# Editing a minibinder against FlgB

The target was FlgB from Burkholderiales, a rod protein of the flagellar basal body. Its site was a largely nonpolar helical surface with scattered polar side chains, which the 81-residue binder met with its first and third helices. All structures and binding outcomes here were computed, not measured.

Target sequence: MQMIDPTTLALVGRALDVATLRQAVHAQNIANANVEGYLPSSVRFEEHLGHVRAALSDRQPVQPRDLEVLQPSVVAAALGSKVELDMEVSALARNSMHYQALVKVLDREMSLMSLAVSDGKR

Starting binder: SVKEIIKEYNNLQKAFVKAVKSGDIDGLEEVIEIAEEILEEIEEAMEETDDELILEVLDMLYNLVETLLKNDKKILEAAKQ

Predicted starting complex, target first:
């Protein structure tokens, strides 16, 4: 049974948005590695979620769908921190692997959709 | 086709990361040229279809290539300083 799930496409799109933000942050840090006083940034998601949960502590449990309204945030490192270029390049490379995996999901979804359309015409 | 564009994007990502890792200015410039060519291919593919799902995927790929292009230019500009 072939199941094409539009929720999967939406989740891939959301994950691509997060990966895009992370890549931009790492690219920015790399570009500013030699700038005196520059504080590197990072992408946070878990801390933001924790703050939302604390604000809602006496309410209904957060549903999985409610997590879609939560956005990752960009935070600067503590004062005195500096860019560690090797670490930033490694993070950029790891994030590139996430891109490749997510795009492979898109390819699979497109192949499944193309097959379903062809069969439907007969 | 979307499958060809996906393959080109994956190759572009690998070339971009390699150029960043090695500090290869010529490689960063080559990535920019290839990215611009892929953007043109996506625009042409968008004009060849009315399928809303295919258009949505092409828009996602366009944003991915455009983001890579912007990041590459940012790093390249800093490396030329």

## 1. K3E

K3E, in binder helix 1, was predicted to be harmless. Lys3 had formed a salt bridge with target Asp107 and a hydrogen bond to Ser111, whereas glutamate put a like charge near Asp107. That tolerance suggested the salt bridge contributed little. The starting design remained the current lead.

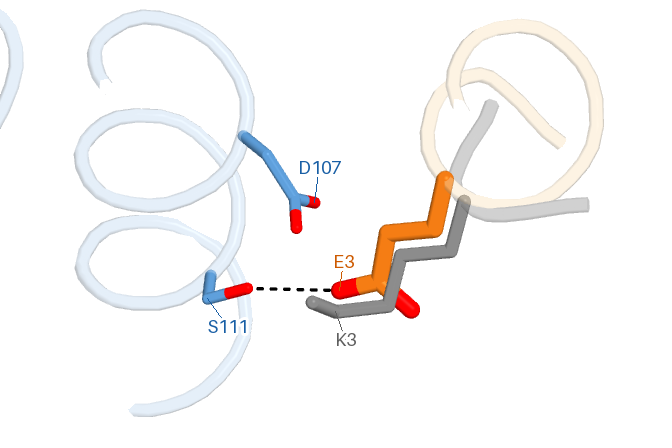
K3E beside target Asp107 and Ser111, with the old side chain gray, the new one orange and target residues blue. The close-ups each come from a single predicted structure, whose polar contacts are dashed; the text follows the consensus of the predictions, so the two can differ.

## 2. V57Y

V57Y, in helix 3, left computed binding about level. Valine had touched target Met110, and the larger tyrosine also reached Ile4, Leu9, Leu106 and Glu109. There was room for a ring, but the wider contact brought no evident benefit, and Val57 stayed.

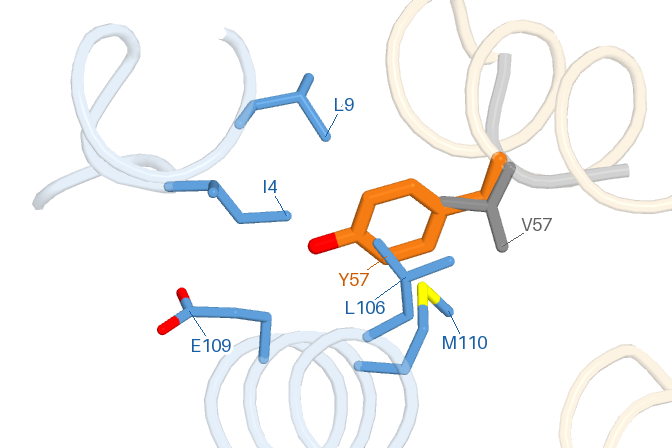
V57Y with target Ile4, Leu9, Leu106, Glu109 and Met110.

## 3. I6G and I75T

Together, I6G and I75T were predicted to destabilize the complex severely, leaving no reliable pose. Binder Ile6 had rested against target Val103 and Asp107, and Ile75 against Ala27 and Ile30. Stripping nonpolar surface from both ends of the interface was a plausible cause, and glycine may also have weakened helix 1. Both edits were discarded.

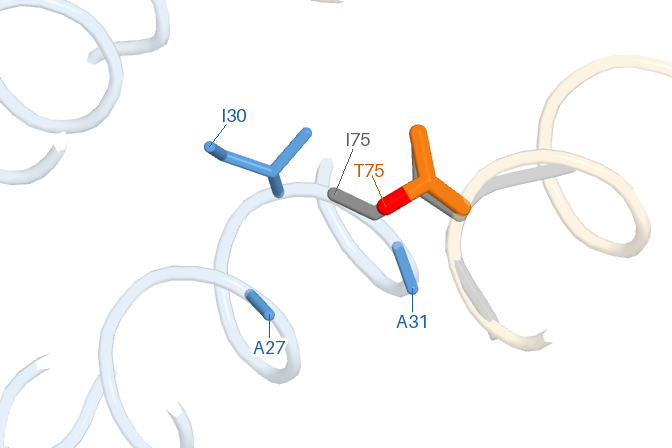
I75T, laid onto the earlier design's pose, with target Ala27, Ile30 and Ala31.

## 4. L53V

With L53V, computed binding went up. Both leucine and valine at this helix 3 position lay against target Met113, so the contacts did not explain the gain, though the shorter side chain may have fitted more comfortably. This mutant became the current lead.

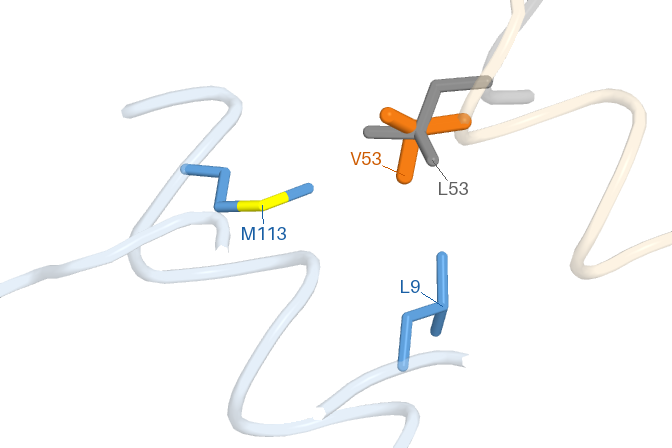
L53V near target Leu9 and Met113.

## 5. K14S

K14S was predicted to be neutral. The helix 1 lysine had only grazed target Gln100, while serine formed a hydrogen bond to it. Such a bond may only replace one to water, and the edit was not kept.

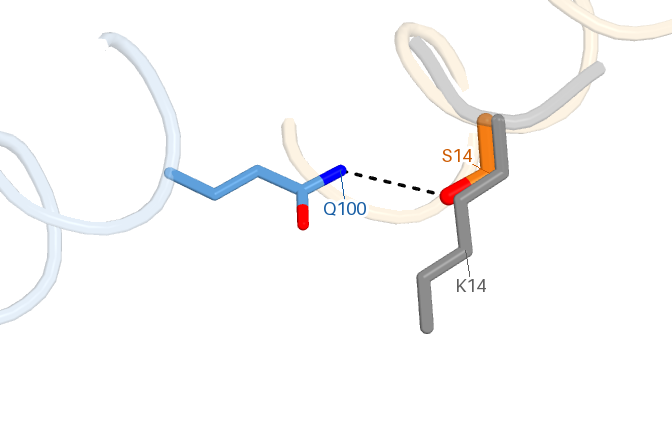
K14S beside target Gln100.

## 6. D59S

D59S was predicted to improve binding. Neither side chain at this helix 3 position made lasting contact with the target, so any effect was presumably indirect, perhaps through the loss of negative charge. Ser59 joined Val53 in the current lead.

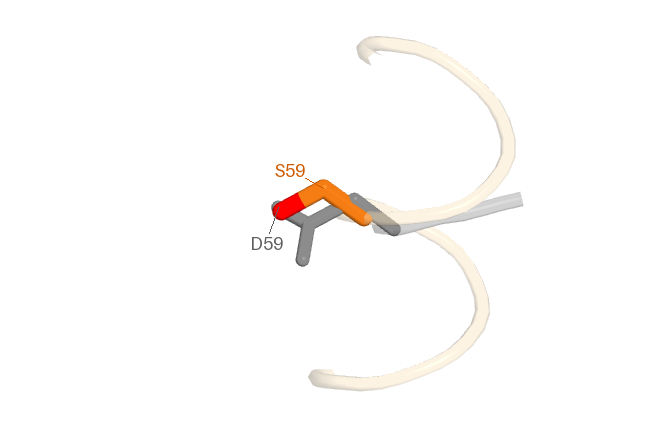
D59S, with no target residue close enough to be drawn.

## 7. I6L, F16Y and V17A

Computed binding went down sharply with I6L, F16Y and V17A, and no dependable pose emerged. In helix 1, Ile6 had contacted target Val103, Leu106 and Asp107, Phe16 had met Leu92, and Val17 had covered Ala93. Altered branching, an added hydroxyl or lost bulk could each have spoiled this nonpolar fit. None was retained.

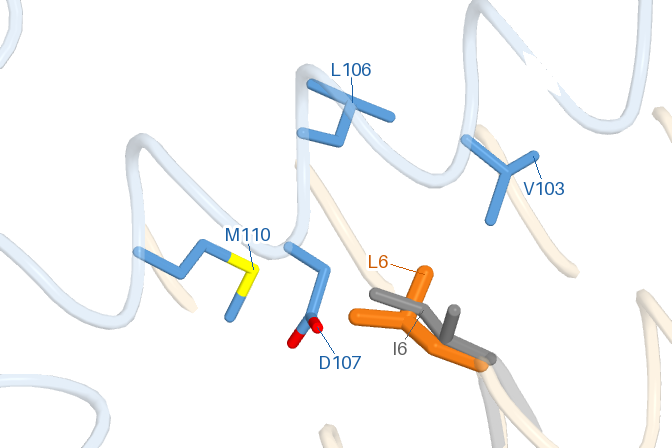
I6L with target Val103, Leu106, Asp107 and Met110.

## 8. Q13N, T67F and A78L

The combination of Q13N, T67F and A78L was predicted to be very harmful and could not be placed with confidence. Binder Gln13 had hydrogen-bonded to target Ser96 and leaned on Tyr99, while Thr67 and Ala78 had faced Thr20 and Ala31. Asparagine may have fallen short, or the bulkier replacements may have held the helices apart. The current lead stood.

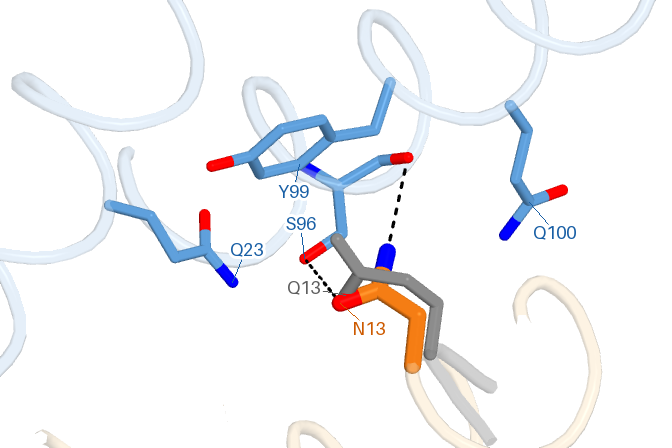
Q13N among target Gln23, Ser96, Tyr99 and Gln100.

## 9. K3H and L64I

K3H with L64I was predicted to stabilize the complex. Binder His3 packed against and hydrogen-bonded to target Asp107, replacing lysine's salt bridge and its bond to Ser111. In helix 3, Ile64 kept leucine's contacts with target Leu16 and Tyr99, and binder Val57 gained one with target Leu106. Packing may have tightened, though neither edit could be credited alone. Both entered the current lead.

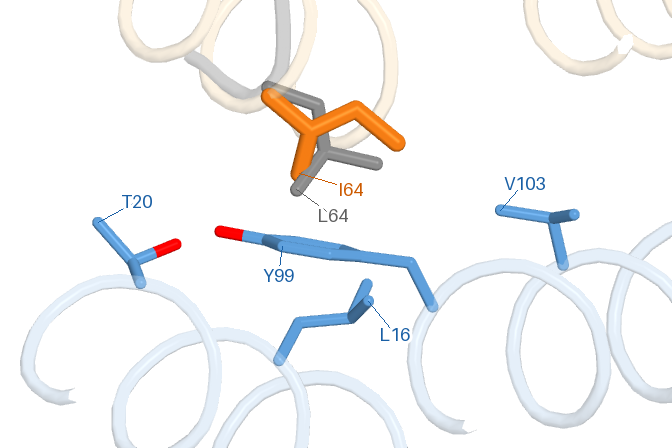
L64I with target Leu16, Thr20, Tyr99 and Val103.

## 10. K74S and I75V

K74S and I75V, late in helix 3, were together predicted to impair binding. Serine scarcely reached target Gln28 and Ala31, where lysine had rested, and valine kept Ala27 but lost Ile30. Binder Val20 shifted from target Val89 to Ile30 and Leu92, apparently without making up for the thinner coverage. The mutant was dropped.

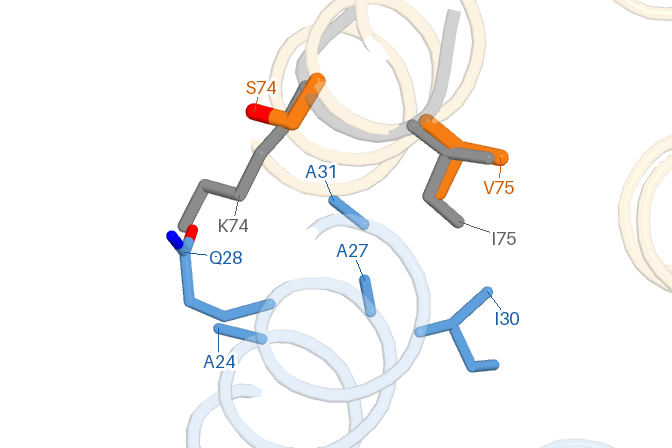
K74S and I75V facing target Ala24, Ala27, Gln28, Ile30 and Ala31.

## 11. H3R and K21L

Computed binding hardly moved with H3R and K21L, both in helix 1. Arginine restored a salt bridge to target Asp107 and touched Met110 and Ser111, while leucine met Val89 as lysine had. Binder Gln13 lost its bond to target Ser96, and binder Ile54 its contact with target Met110. The salt bridge again brought no clear advantage, and neither edit was kept.

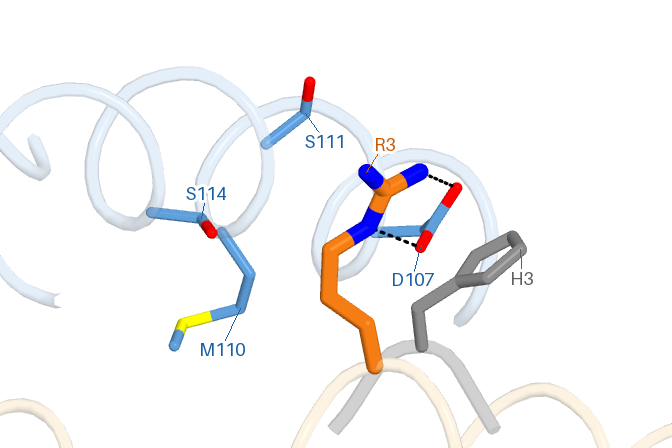
H3R with target Asp107, Met110, Ser111 and Ser114.

## 12. K21A, E66S and K74T

As a set, K21A, E66S and K74T were predicted to be helpful. Binder Ala21 and Thr74 only brushed the target residues the lysines had covered, Val89 and the Gln28–Ala31 patch respectively. Position 66, in helix 3, had no stable target contact before or after. Binder Val20 traded target Val89 for Ile30, Asn71 gained target Ala24, and Gln13 lost its bond to target Ser96.

Removing long, charged side chains may have let the helices settle. Because Lys74 was dispensable here, I75V became the likelier cause of the loss in mutant 10. All three edits joined the current lead.

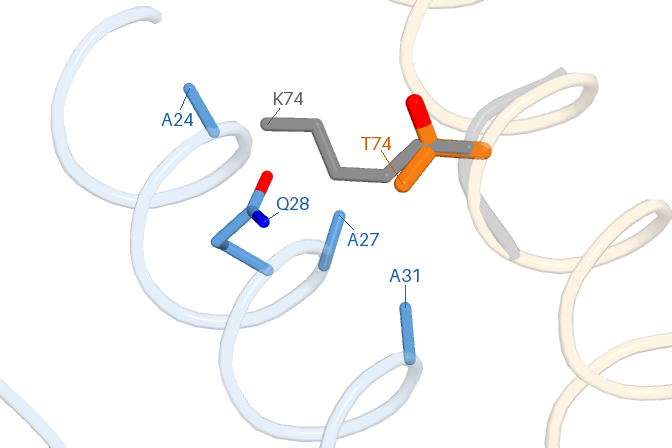
K74T with target Ala24, Ala27, Gln28 and Ala31.

## 13. Y9A, V53F and L68E

Y9A, V53F and L68E were together predicted to impair binding greatly. Binder Ala9 gave up most of tyrosine's packing on target Tyr99 and Val103. Phe53 added target Leu9 and Met110 to valine's contacts, and Glu68 hydrogen-bonded to target Gln23, which leucine had only skimmed. However, binder Phe16, Val17 and Met60 lost target Leu92, Ala93 and Leu106, respectively. The new contacts apparently could not offset the disturbed nonpolar core, and the mutant was set aside.

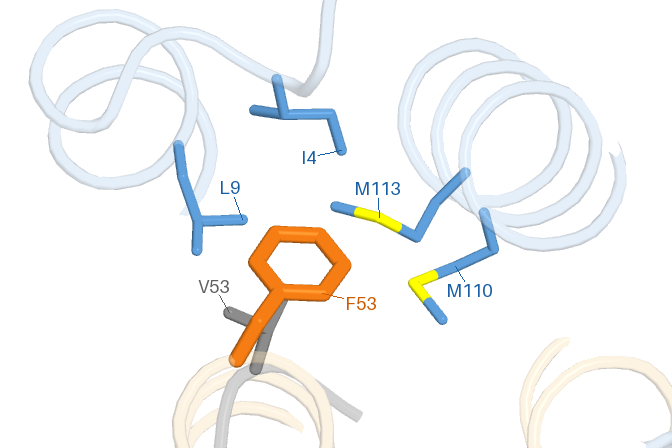
V53F with target Ile4, Leu9, Met110 and Met113.

## 14. I6M and D51S

I6M with D51S was predicted to be harmless. Methionine kept isoleucine's contacts with target Val103, Leu106 and Asp107, while serine, in a binder loop, lost aspartate's faint contact with target Met113. Small gains and losses elsewhere seemed to cancel, and the current lead was unchanged.

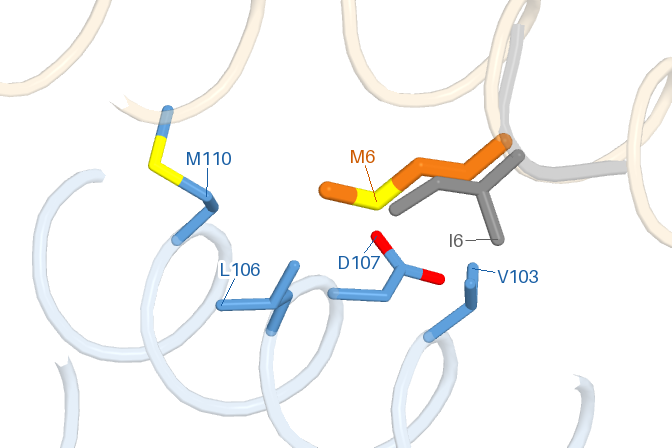
I6M with target Val103, Leu106, Asp107 and Met110.

## 15. Y9Q, N71W and A78Y

The mutant carrying Y9Q, N71W and A78Y was predicted to destabilize the complex drastically, with no credible pose. Binder Tyr9 had covered target Tyr99 and Val103, Asn71 had bonded to Gln23 and lain on Ala24 and Ala27, and Ala78 had met Ala31. Losing the central ring, or forcing large rings against the target's alanines, could have been responsible. The edits were not kept.

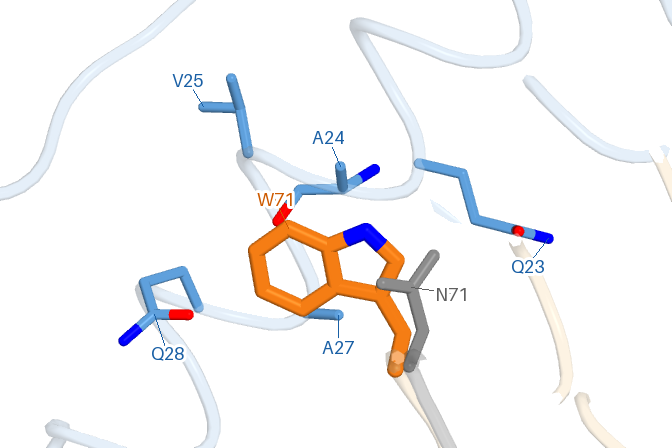
N71W, laid onto the earlier design's pose, with target Gln23, Ala24, Ala27 and Gln28.

## 16. I6M

On its own, I6M left computed binding essentially unchanged. Methionine again covered target Val103, Leu106 and Asp107, and binder Gln13 regained its bond to target Ser96. A flexible nonpolar side chain seemed an adequate substitute, but Ile6 stayed.

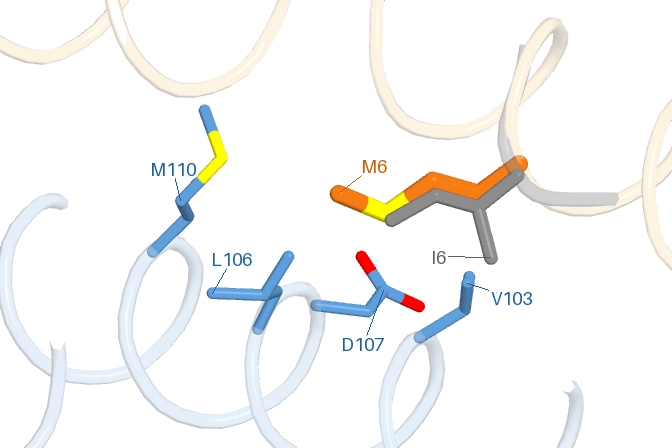
I6M beside target Val103, Leu106, Asp107 and Met110.

## 17. T67A

T67A was predicted to make little difference. Alanine hardly reached target Thr20, where threonine had packed, and binder Asn71 lost target Ala24. These contacts appeared minor, and the edit was not adopted.

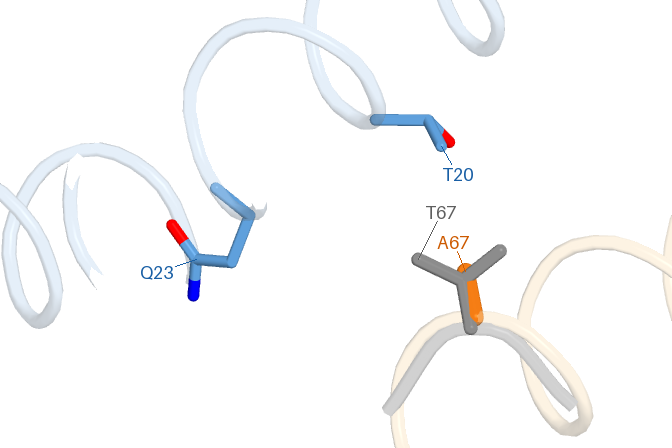
T67A near target Thr20 and Gln23.

## The final design and what the target favors

The best design was mutant 12, predicted to bind far better than the start, with a confidently modelled interface. It carried K3H, K21A, L53V, D59S, L64I, E66S and K74T.

Final binder: SVHEIIKEYNNLQKAFVKAVASGDIDGLEEVIEIAEEILEEIEEAMEETDDEVILEVLSMLYNIVSTLLKNDKTILEAAKQ

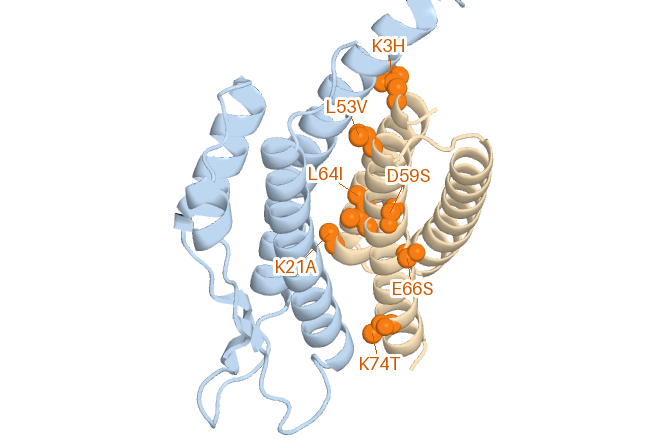
The final complex, with the target pale blue, the binder pale orange and side chains that differ from the start as orange spheres.

The predictions favored a continuous nonpolar face. On binder helix 1, that meant isoleucine or methionine at 6 against target Val103 and Leu106, Tyr9 over target Tyr99 and Val103, and Phe16, Val17 and Val20 around target Leu92. On helix 3, Val53, Ile54, Val57, Met60 and Ile64 covered the stretch from target Met113 to Tyr99, while Ile75 met target Ala27 and Ile30. Binder Gln13 and Asn71 supplied hydrogen bonds to target Gln23.

Short, uncharged side chains at binder positions 21, 59, 66 and 74 accompanied predicted gains, whereas a salt bridge to target Asp107 offered no evident benefit. The predictions argued against shrinking binder residues 6, 9 or 75, or adding bulk at 67, 71 or 78, although those warnings all came from combined edits.